Interviewer: The target is a DNA-binding CsgD family transcriptional regulator from Rhizobiaceae: MSIADPRFARHRTLAPPDLSPIQLRCLSLAAEGKTADQIVIETDLPLVRVSCALRQAIEKLGTRNITAAISRAALLRLI

The starting design is an antibody Fv: VH: QVQLQQSAAELARPGASVKMSCKASGYTFTNSTMHWVKQRPGQGLEWIGYIIIRFDLVEYNQNFKDKTTLTADKSSSTAYMQLNSLTSEDSAVYYCARFRLRTDNYYWGQGTLVTVSA VL: DIVLTQSPASLAVSLGQRATISCRASESVKVSSYNYLNWFQQTPGQPPKLLIYGATNLKSGVPARFSGSGSGTDFSLNIHPMEEDDTAMYFCQQGVVLPFTFGGGTKLEIK

This is the structural model for those sequences.
């Protein structure tokens, strides 16, 4: 974790995004290259919960898509 | 082989509570979601809700939110459903089930008959 | 809630003939290219058994005389040729939104 992160410098709540356990689990599986369909099968979660979790993770990380969210989460060492 | 073994039939009086169990084997219980379904004679099938075991997170059908409590014990691979304030409308067979959406892997317990009589 | 309306409620079919059961959803059960519509068979005293998933996919081990068709809101289960073992209740089920819901069922029997 870098103390030079601009989000840390502006707001305490922005420095470490607070992903829920479901959001972190789904994002981690997506980072392994798994599609939403594969995540459903592996986690036994309904698609609506997987889709919602990934969308919320993208939003909390402040990124435009899942690929960017995975990159940012890896840089922040969340995954 | 996946098995969902449900507890024995229950005979209860109006106003009482019953708690039934569903013991899972043949798969990793903690990575699964357990569904519960009610079947009254002549009324078909009603989805009650599910519990996402890893997160201890429950989603209820609104019709059952005040009637039921879903819990699980990870150490014994057992899911539980409690029915409260029983009436004759609660007399039914109750199934636990694992629904692996987008696959052909659907597993049901054998059912627990609940009979509510005065 | 998505209401699934099955028709007919009861159906009698001669051995060897075709049985067709309809399921209509009040809202689409399709997301992207996948229909979250399943068909179950239930014989008396037994739990339901999956026949068809994703509207058209036959579960492994289910005889090829069972088939599913439809997309979005209108679905059919077809049994041809009808055999004695097919006497049962049949339910459609949607898993696209909560609460998950079932059709009212169709009783299928030999004429």
């Amino acid at each position: 974790m870098s103390i030079a992160d601009p989000r840390f410098a502006r707001h305490r709540t922005l420095a470490p995004p607070d992903l829920s356990p479901i959001q972190l689990r789904c994002l981690s599986l997506a980072a392994e290259g798994k599609t939403a369909d594969q995540i459903v099968i592996e986690t036994d979660l309904p698609l609506v919960r997987v889709s919602c979790a990934l969308r919320q993770a993208i939003e909390k990380l402040g990124t435009r898509n899942i690929t960017a969210a995975i990159s940012r989460a890896a840089l922040l060492r969340l995954i | 082989q996946v098995q969902l073994q449900q507890s024995a039939a229950e005979l209860a009086r109006p106003g009482a509570s019953v708690k039934m169990s569903c013991k899972a084997s043949g798969y990793t219980f903690t990575n699964s979601t357990m569904h519960w379904v009610k079947q009254r004679p002549g009324q078909g099938l009603e989805w009650i809700g599910y519990i996402i075991i890893r997160f201890d997170l429950v989603e209820y059908n609104q019709n059952f939110k005040d009637k039921t409590t879903l819990t699980a014990d990870k150490s014994s691979s057992t899911a539980y459903m409690q029915l409260n304030s029983l009436t004759s409308e609660d007399s039914a067979v109750y199934y636990c089930a694992r629904f692996r959406l987008r696959t052909d892997n659907y597993y049901w317990g054998q059912g627990t008959l609940v009979t509510v009589s005065a | 809630d998505i209401v699934l309306t099955q028709s007919p409620a009861s159906l009698a079919v001669s051995l060897g003939q075709r049985a067709t059961i309809s399921c209509r959803a009040s809202e689409s059960v399709k997301v992207s290219s996948y229909n979250y519509l399943n068909w179950f068979q239930q014989t008396p005293g037994q739990p339901p058994k999956l026949l068809i998933y994703g509207a058209t996919n036959l579960k492994s081990g289910v005889p090829a005389r069972f088939s599913g068709s439809g997309s979005g809101t209108d679905f059919s289960l077809n049994i041809h040729p009808m055999e004695e073992d097919d006497t049962a209740m049949y339910f459609c089920q949607q898993g696209v939104v909560l609460p998950f819901t079932f059709g009212g069922g169709t009783k299928l029997e030999i004429k």

Where does it sit?

Designer: On the target's loop from Asp44 to Pro46 and the neighbouring helices. Heavy Thr33, Arg98 and Arg100 gather around target Asp44, while hydrophobic and aromatic side chains cover target Leu45, Pro46 and Leu47. Numbering runs sequentially along each chain. All structures and outcomes here are computed predictions, and none comes from an assay.

Interviewer: What does heavy Ile52Trp, in CDR-H2, do?

Designer: Predicted affinity falls. The isoleucine rests against target Leu45, and with tryptophan the antibody has no reliable placement. The large ring may not fit there. The starting sequence remains the working design.

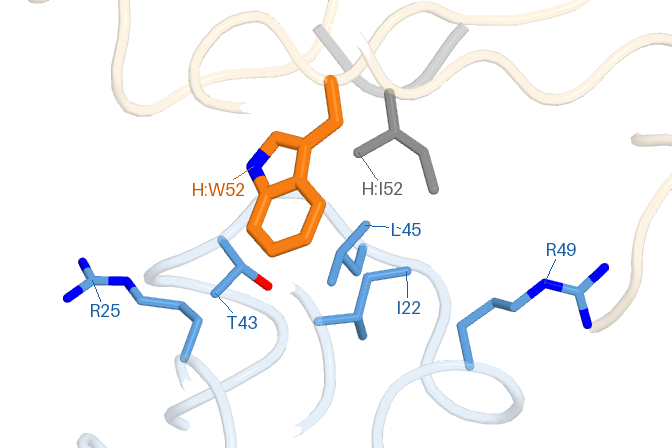
Heavy Ile52Trp near target Ile22, Leu45 and Arg49, with the old side chain gray, the new one orange and target residues blue. Each close-up shows one of several predicted models, with close polar atoms joined by dashes; the text follows the consensus of the predictions, so the two can differ.

Interviewer: And heavy Ile52Met with heavy Arg100Tyr?

Designer: Predicted affinity falls sharply. Heavy Arg100, in CDR-H3, forms a salt bridge with target Asp44 and a hydrogen bond to the backbone of target Ile41. Tyrosine lacks the charge for that bridge, a plausible cause, but the variant's pose is uncertain and the methionine could contribute too.

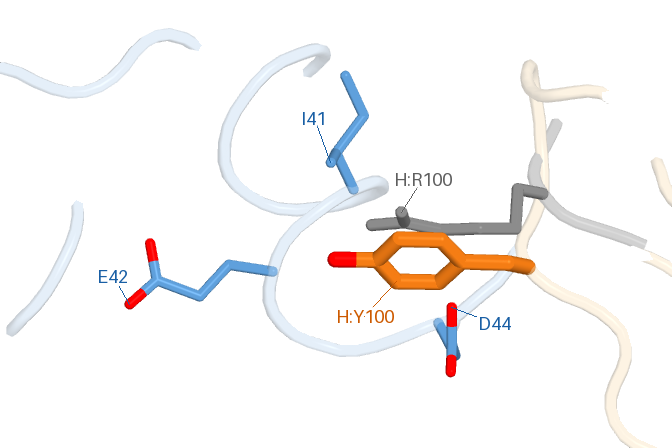
Heavy Arg100Tyr with target Ile41, Glu42 and Asp44.

Interviewer: What about heavy Arg98Ile alone?

Designer: It brings a large fall in predicted affinity. This CDR-H3 arginine also pairs with target Asp44, which a nonpolar isoleucine cannot do. No dependable structure emerges, so I can only infer that positive charge beside the aspartate matters, or that the arginine supports its own loop.

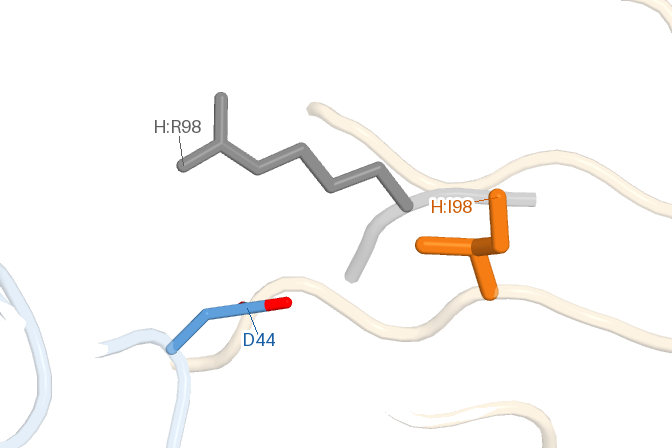
Heavy Arg98Ile beside target Asp44.

Interviewer: How does light Tyr36Trp, in CDR-L1, fare?

Designer: Predicted affinity rises, and this becomes the working design. Both rings lie against target Leu47, and the broader indole may cover that hydrophobic side chain better. Elsewhere, heavy Arg54 stops pressing against target Arg25, though the two positive charges stay close.

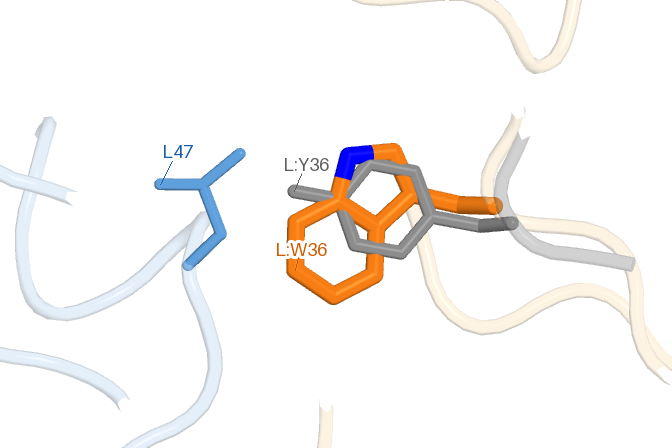
Light Tyr36Trp beside target Leu47.

Interviewer: What happens with heavy Asn31Lys and heavy Arg102Pro together?

Designer: Predicted affinity falls steeply, so the pair is dropped. Heavy Asn31, in CDR-H1, only grazes target Thr43 and Asp44. Heavy Arg102, in CDR-H3, lies along target Asp37 and Ile41 and forms a salt bridge with the aspartate. Proline removes that charge and constrains the backbone, but without a trustworthy pose or separate variants I cannot blame either change.

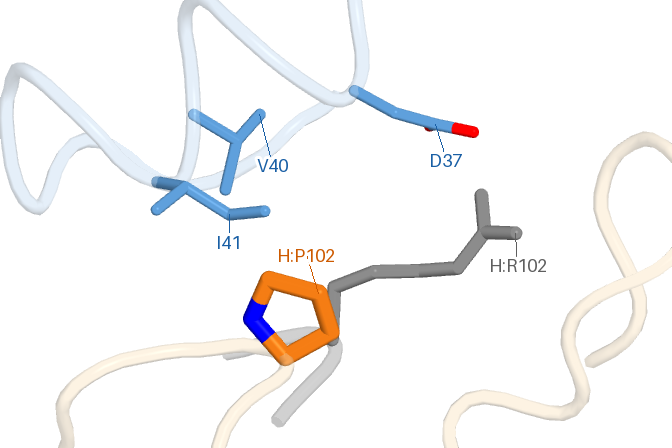
Heavy Arg102Pro with target Asp37, Val40 and Ile41.

Interviewer: And heavy Arg102Pro paired with heavy Ile52Ser?

Designer: Predicted affinity rises greatly, and both changes join light Trp36 in the working design. The small serine only brushes target Leu45, while the proline gives up target Asp37 but stays against Ile41.

The surroundings shift too. Heavy Phe55 trades target Pro21 for Thr43, light Trp36 reaches target Val40, and light Leu98 meets target Pro46 as heavy Leu101 leaves it. Heavy Arg98 loses its salt bridge to target Asp44. Perhaps two smaller side chains let the antibody settle differently, but the credit belongs to the pair.

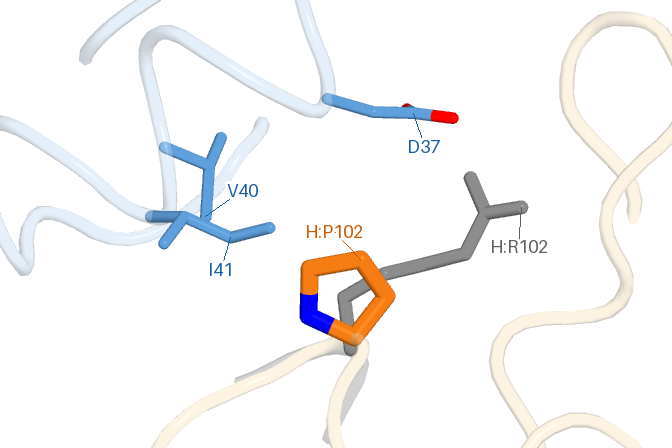
Heavy Arg102Pro alongside target Asp37, Val40 and Ile41.

Interviewer: What does heavy Asn31Lys do by itself now?

Designer: Predicted affinity holds about level, and asparagine stays. Either residue merely skims target Thr43 and Asp44, so the added charge finds no firm partner. Lysine is tolerated here, which leaves its earlier fall with proline unexplained, although the background differed.

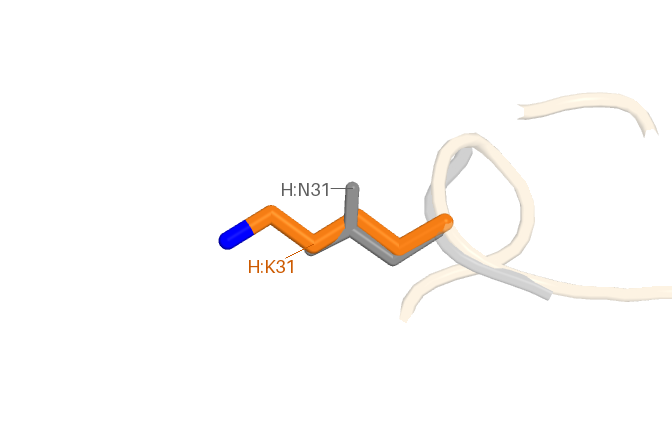
Heavy Asn31Lys, with no target residue close enough to be drawn.

Interviewer: How about heavy Arg54Gln, in CDR-H2?

Designer: There is little movement in predicted affinity, so arginine remains. It sits near the like charge of target Arg25 but also hydrogen-bonds to the backbone of target Glu42. Glutamine makes only faint contact with those residues and target Thr43. Relief from repulsion may offset the lost bond.

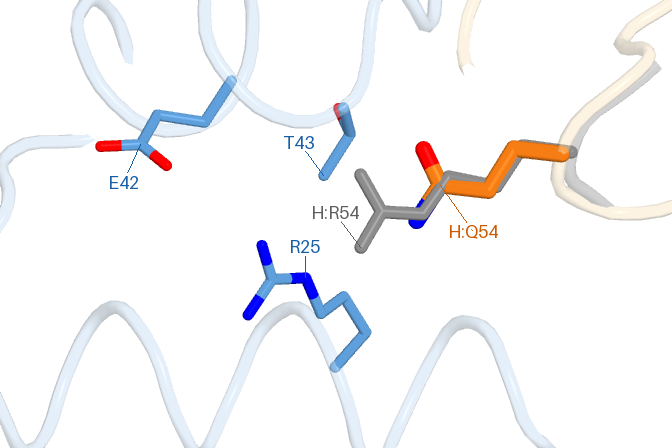
Heavy Arg54Gln with target Arg25, Glu42 and Thr43.

Interviewer: What comes of heavy Phe55Trp with light Leu98Phe?

Designer: Predicted affinity falls a long way, and neither is kept. In CDR-H2, the tryptophan retains phenylalanine's contacts with target Ile22, Arg25, Thr43 and Leu45, adding Pro21 and a hydrogen bond to the Thr43 backbone. In CDR-L3, the new phenylalanine covers target Pro46 and Val48 as leucine does.

Those contacts don't explain the fall. One clue is that heavy Thr33 no longer fits snugly against target Asp44, so the extra bulk may disturb the centre of the interface.

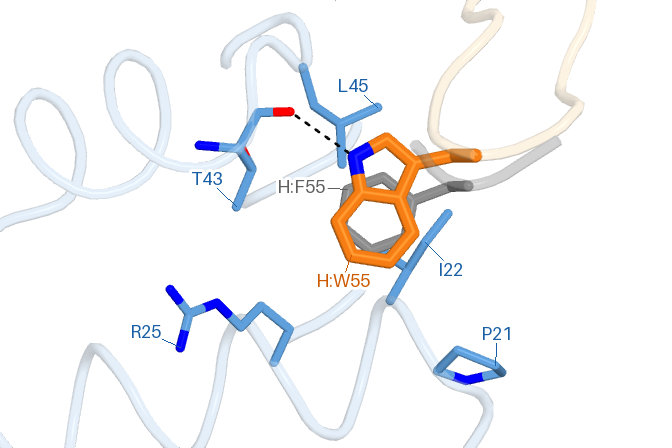
Heavy Phe55Trp among target Pro21, Ile22, Arg25, Thr43 and Leu45.

Interviewer: And heavy Arg98Tyr with heavy Leu101Val, both in CDR-H3?

Designer: This pair also makes predicted affinity fall sharply. Before and after, heavy position 98 hardly reaches target Asp44, and heavy position 101 hardly reaches target Val40 and Ile41, so direct contacts offer no explanation. Both variants that replace heavy Arg98 fare badly, hinting that its charge or structural role matters even without the salt bridge. The valine could share the blame.

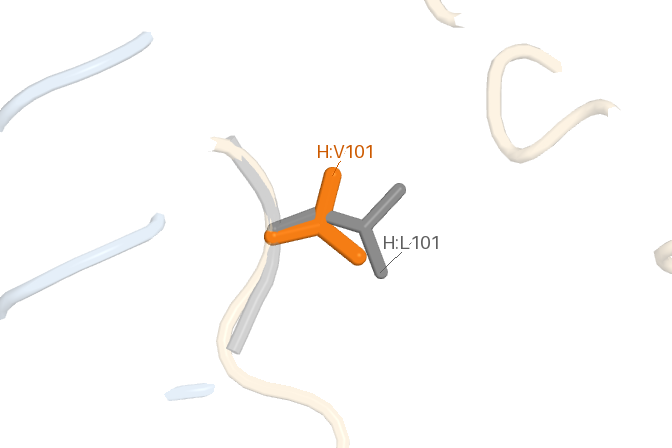
Heavy Leu101Val, with no target residue near enough to show.

Interviewer: What about heavy Thr33His plus heavy Phe55Gly?

Designer: The fall in predicted affinity is large. Heavy Thr33, in CDR-H1, holds target Asp44 through close packing and hydrogen bonds involving both backbones. Histidine may be too bulky for that arrangement, and glycine removes the ring spanning target Ile22 to Leu45. Either could be responsible, and the variant cannot be placed with confidence.

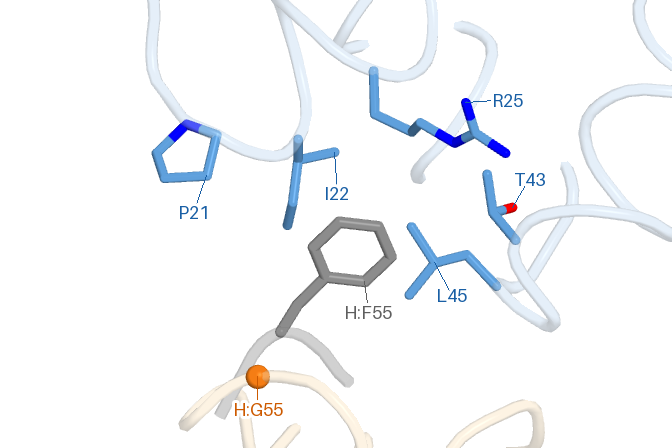
Heavy Phe55Gly, laid onto the earlier design's pose, with target Pro21, Ile22, Arg25, Thr43 and Leu45.

Interviewer: How does heavy Arg100Asp turn out?

Designer: Predicted affinity falls heavily. The arginine's salt bridge to target Asp44 and hydrogen bond to the target Ile41 backbone disappear, and aspartate finds no lasting contact. A short acidic side chain probably cannot reach and may be repelled. This single change shows the value of heavy Arg100 more cleanly than the earlier pair does.

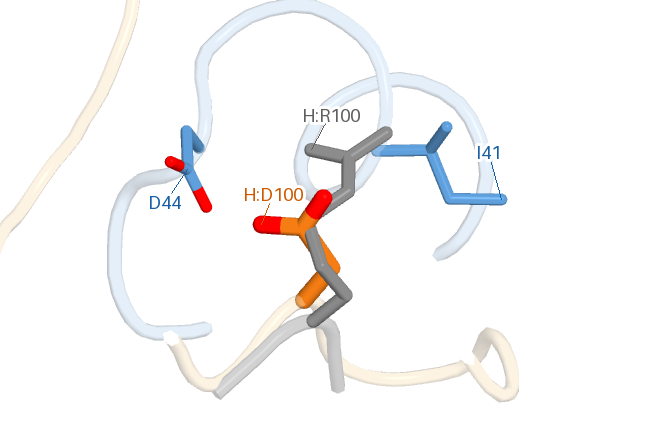
Heavy Arg100Asp with target Ile41 and Asp44.

Interviewer: And light Gly95Ala, in CDR-L3?

Designer: Predicted affinity is essentially unchanged. Glycine has no consistent contact with the target, and alanine's methyl group just grazes target Leu47, apparently too little to matter. The working design keeps glycine.

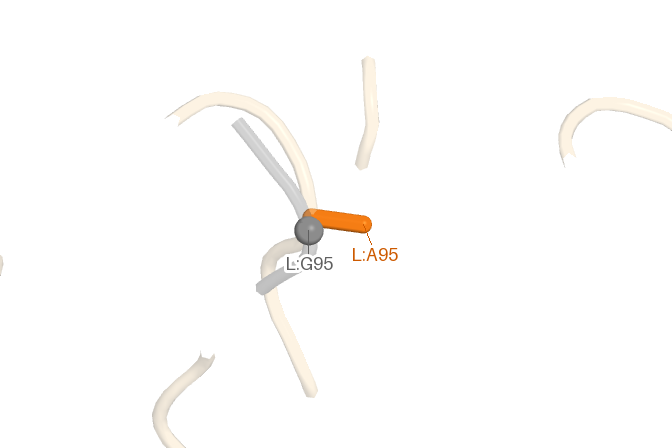
Light Gly95Ala, with no target residue within drawing range.

Interviewer: What does heavy Pro102Leu do?

Designer: It leaves predicted affinity about where it was, so proline stays. Leucine extends the contact from target Ile41 to Asp37 and Val40, but heavy Thr103 loses target Ile41 and light Trp36 loses target Val40. Gains and losses may cancel. It also suggests that proline's rigidity is not essential to the earlier rise.

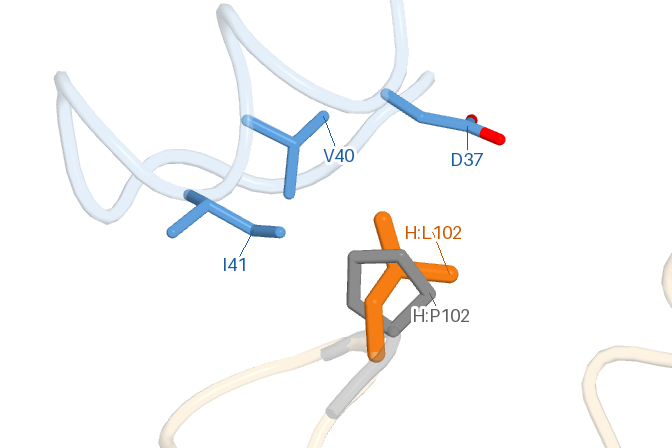
Heavy Pro102Leu with target Asp37, Val40 and Ile41.

Interviewer: And heavy Leu101Pro with light Trp36Tyr?

Designer: Predicted affinity stays much the same, and neither is adopted. Proline, like leucine, only skirts target Val40 and Ile41. The restored tyrosine keeps target Leu47, loses Val40 and hydrogen-bonds to Asp37, while heavy Arg98 regains its salt bridge with target Asp44. These polar contacts may compensate for the smaller ring, so tryptophan's advantage could depend on its surroundings.

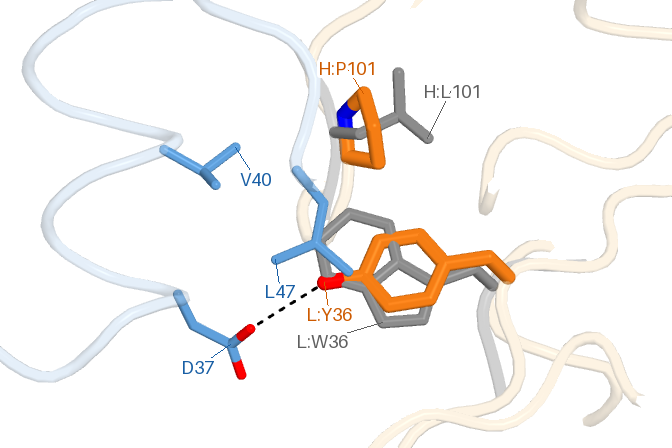
Light Trp36Tyr and heavy Leu101Pro with target Asp37, Val40 and Leu47.

Interviewer: Which design is best overall?

Designer: The one carrying light Tyr36Trp, heavy Ile52Ser and heavy Arg102Pro. Its predicted affinity is far above that of the start, and its interface is modelled with confidence: VH: QVQLQQSAAELARPGASVKMSCKASGYTFTNSTMHWVKQRPGQGLEWIGYISIRFDLVEYNQNFKDKTTLTADKSSSTAYMQLNSLTSEDSAVYYCARFRLPTDNYYWGQGTLVTVSA VL: DIVLTQSPASLAVSLGQRATISCRASESVKVSSYNWLNWFQQTPGQPPKLLIYGATNLKSGVPARFSGSGSGTDFSLNIHPMEEDDTAMYFCQQGVVLPFTFGGGTKLEIK

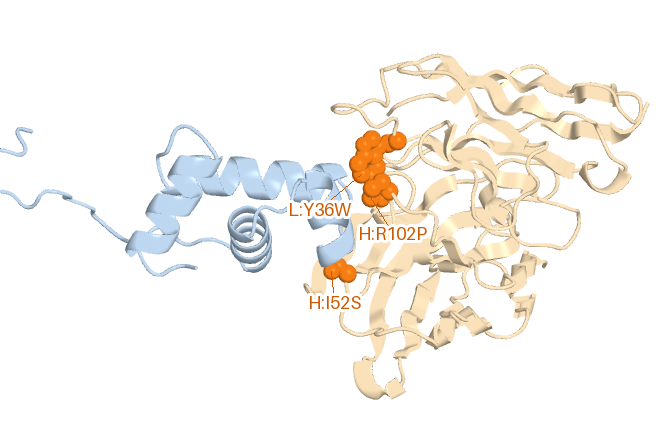
The whole final complex, with the target pale blue, the binder pale orange and the side chains that differ from the start as orange spheres.

Interviewer: So what does this target want from a binder?

Designer: The predictions favor a polar grip on target Asp44, with positive charge from heavy Arg100 and hydrogen bonds from a compact heavy Thr33. Heavy Arg98 appears worth keeping nearby.

Around that centre they favor hydrophobic cover: heavy Phe55 over target Ile22 and Leu45, heavy Tyr50 with light Leu98 and Phe100 around target Pro46, and light Val31 with an aromatic ring at light position 36 against target Leu47. Heavy Glu59 pairs with target Arg49, though no variant tests it. Serine at heavy position 52 is favored in combination with proline or leucine at heavy position 102, against target Ile41.

They argue against an acid at heavy position 100, tryptophan at heavy position 52, enlarging heavy Phe55 and light Leu98 together, or giving up heavy Thr33 and Phe55 together. Extra contacts alone do not reliably raise predicted affinity, and preserving the fit around target Asp44 seems to matter more.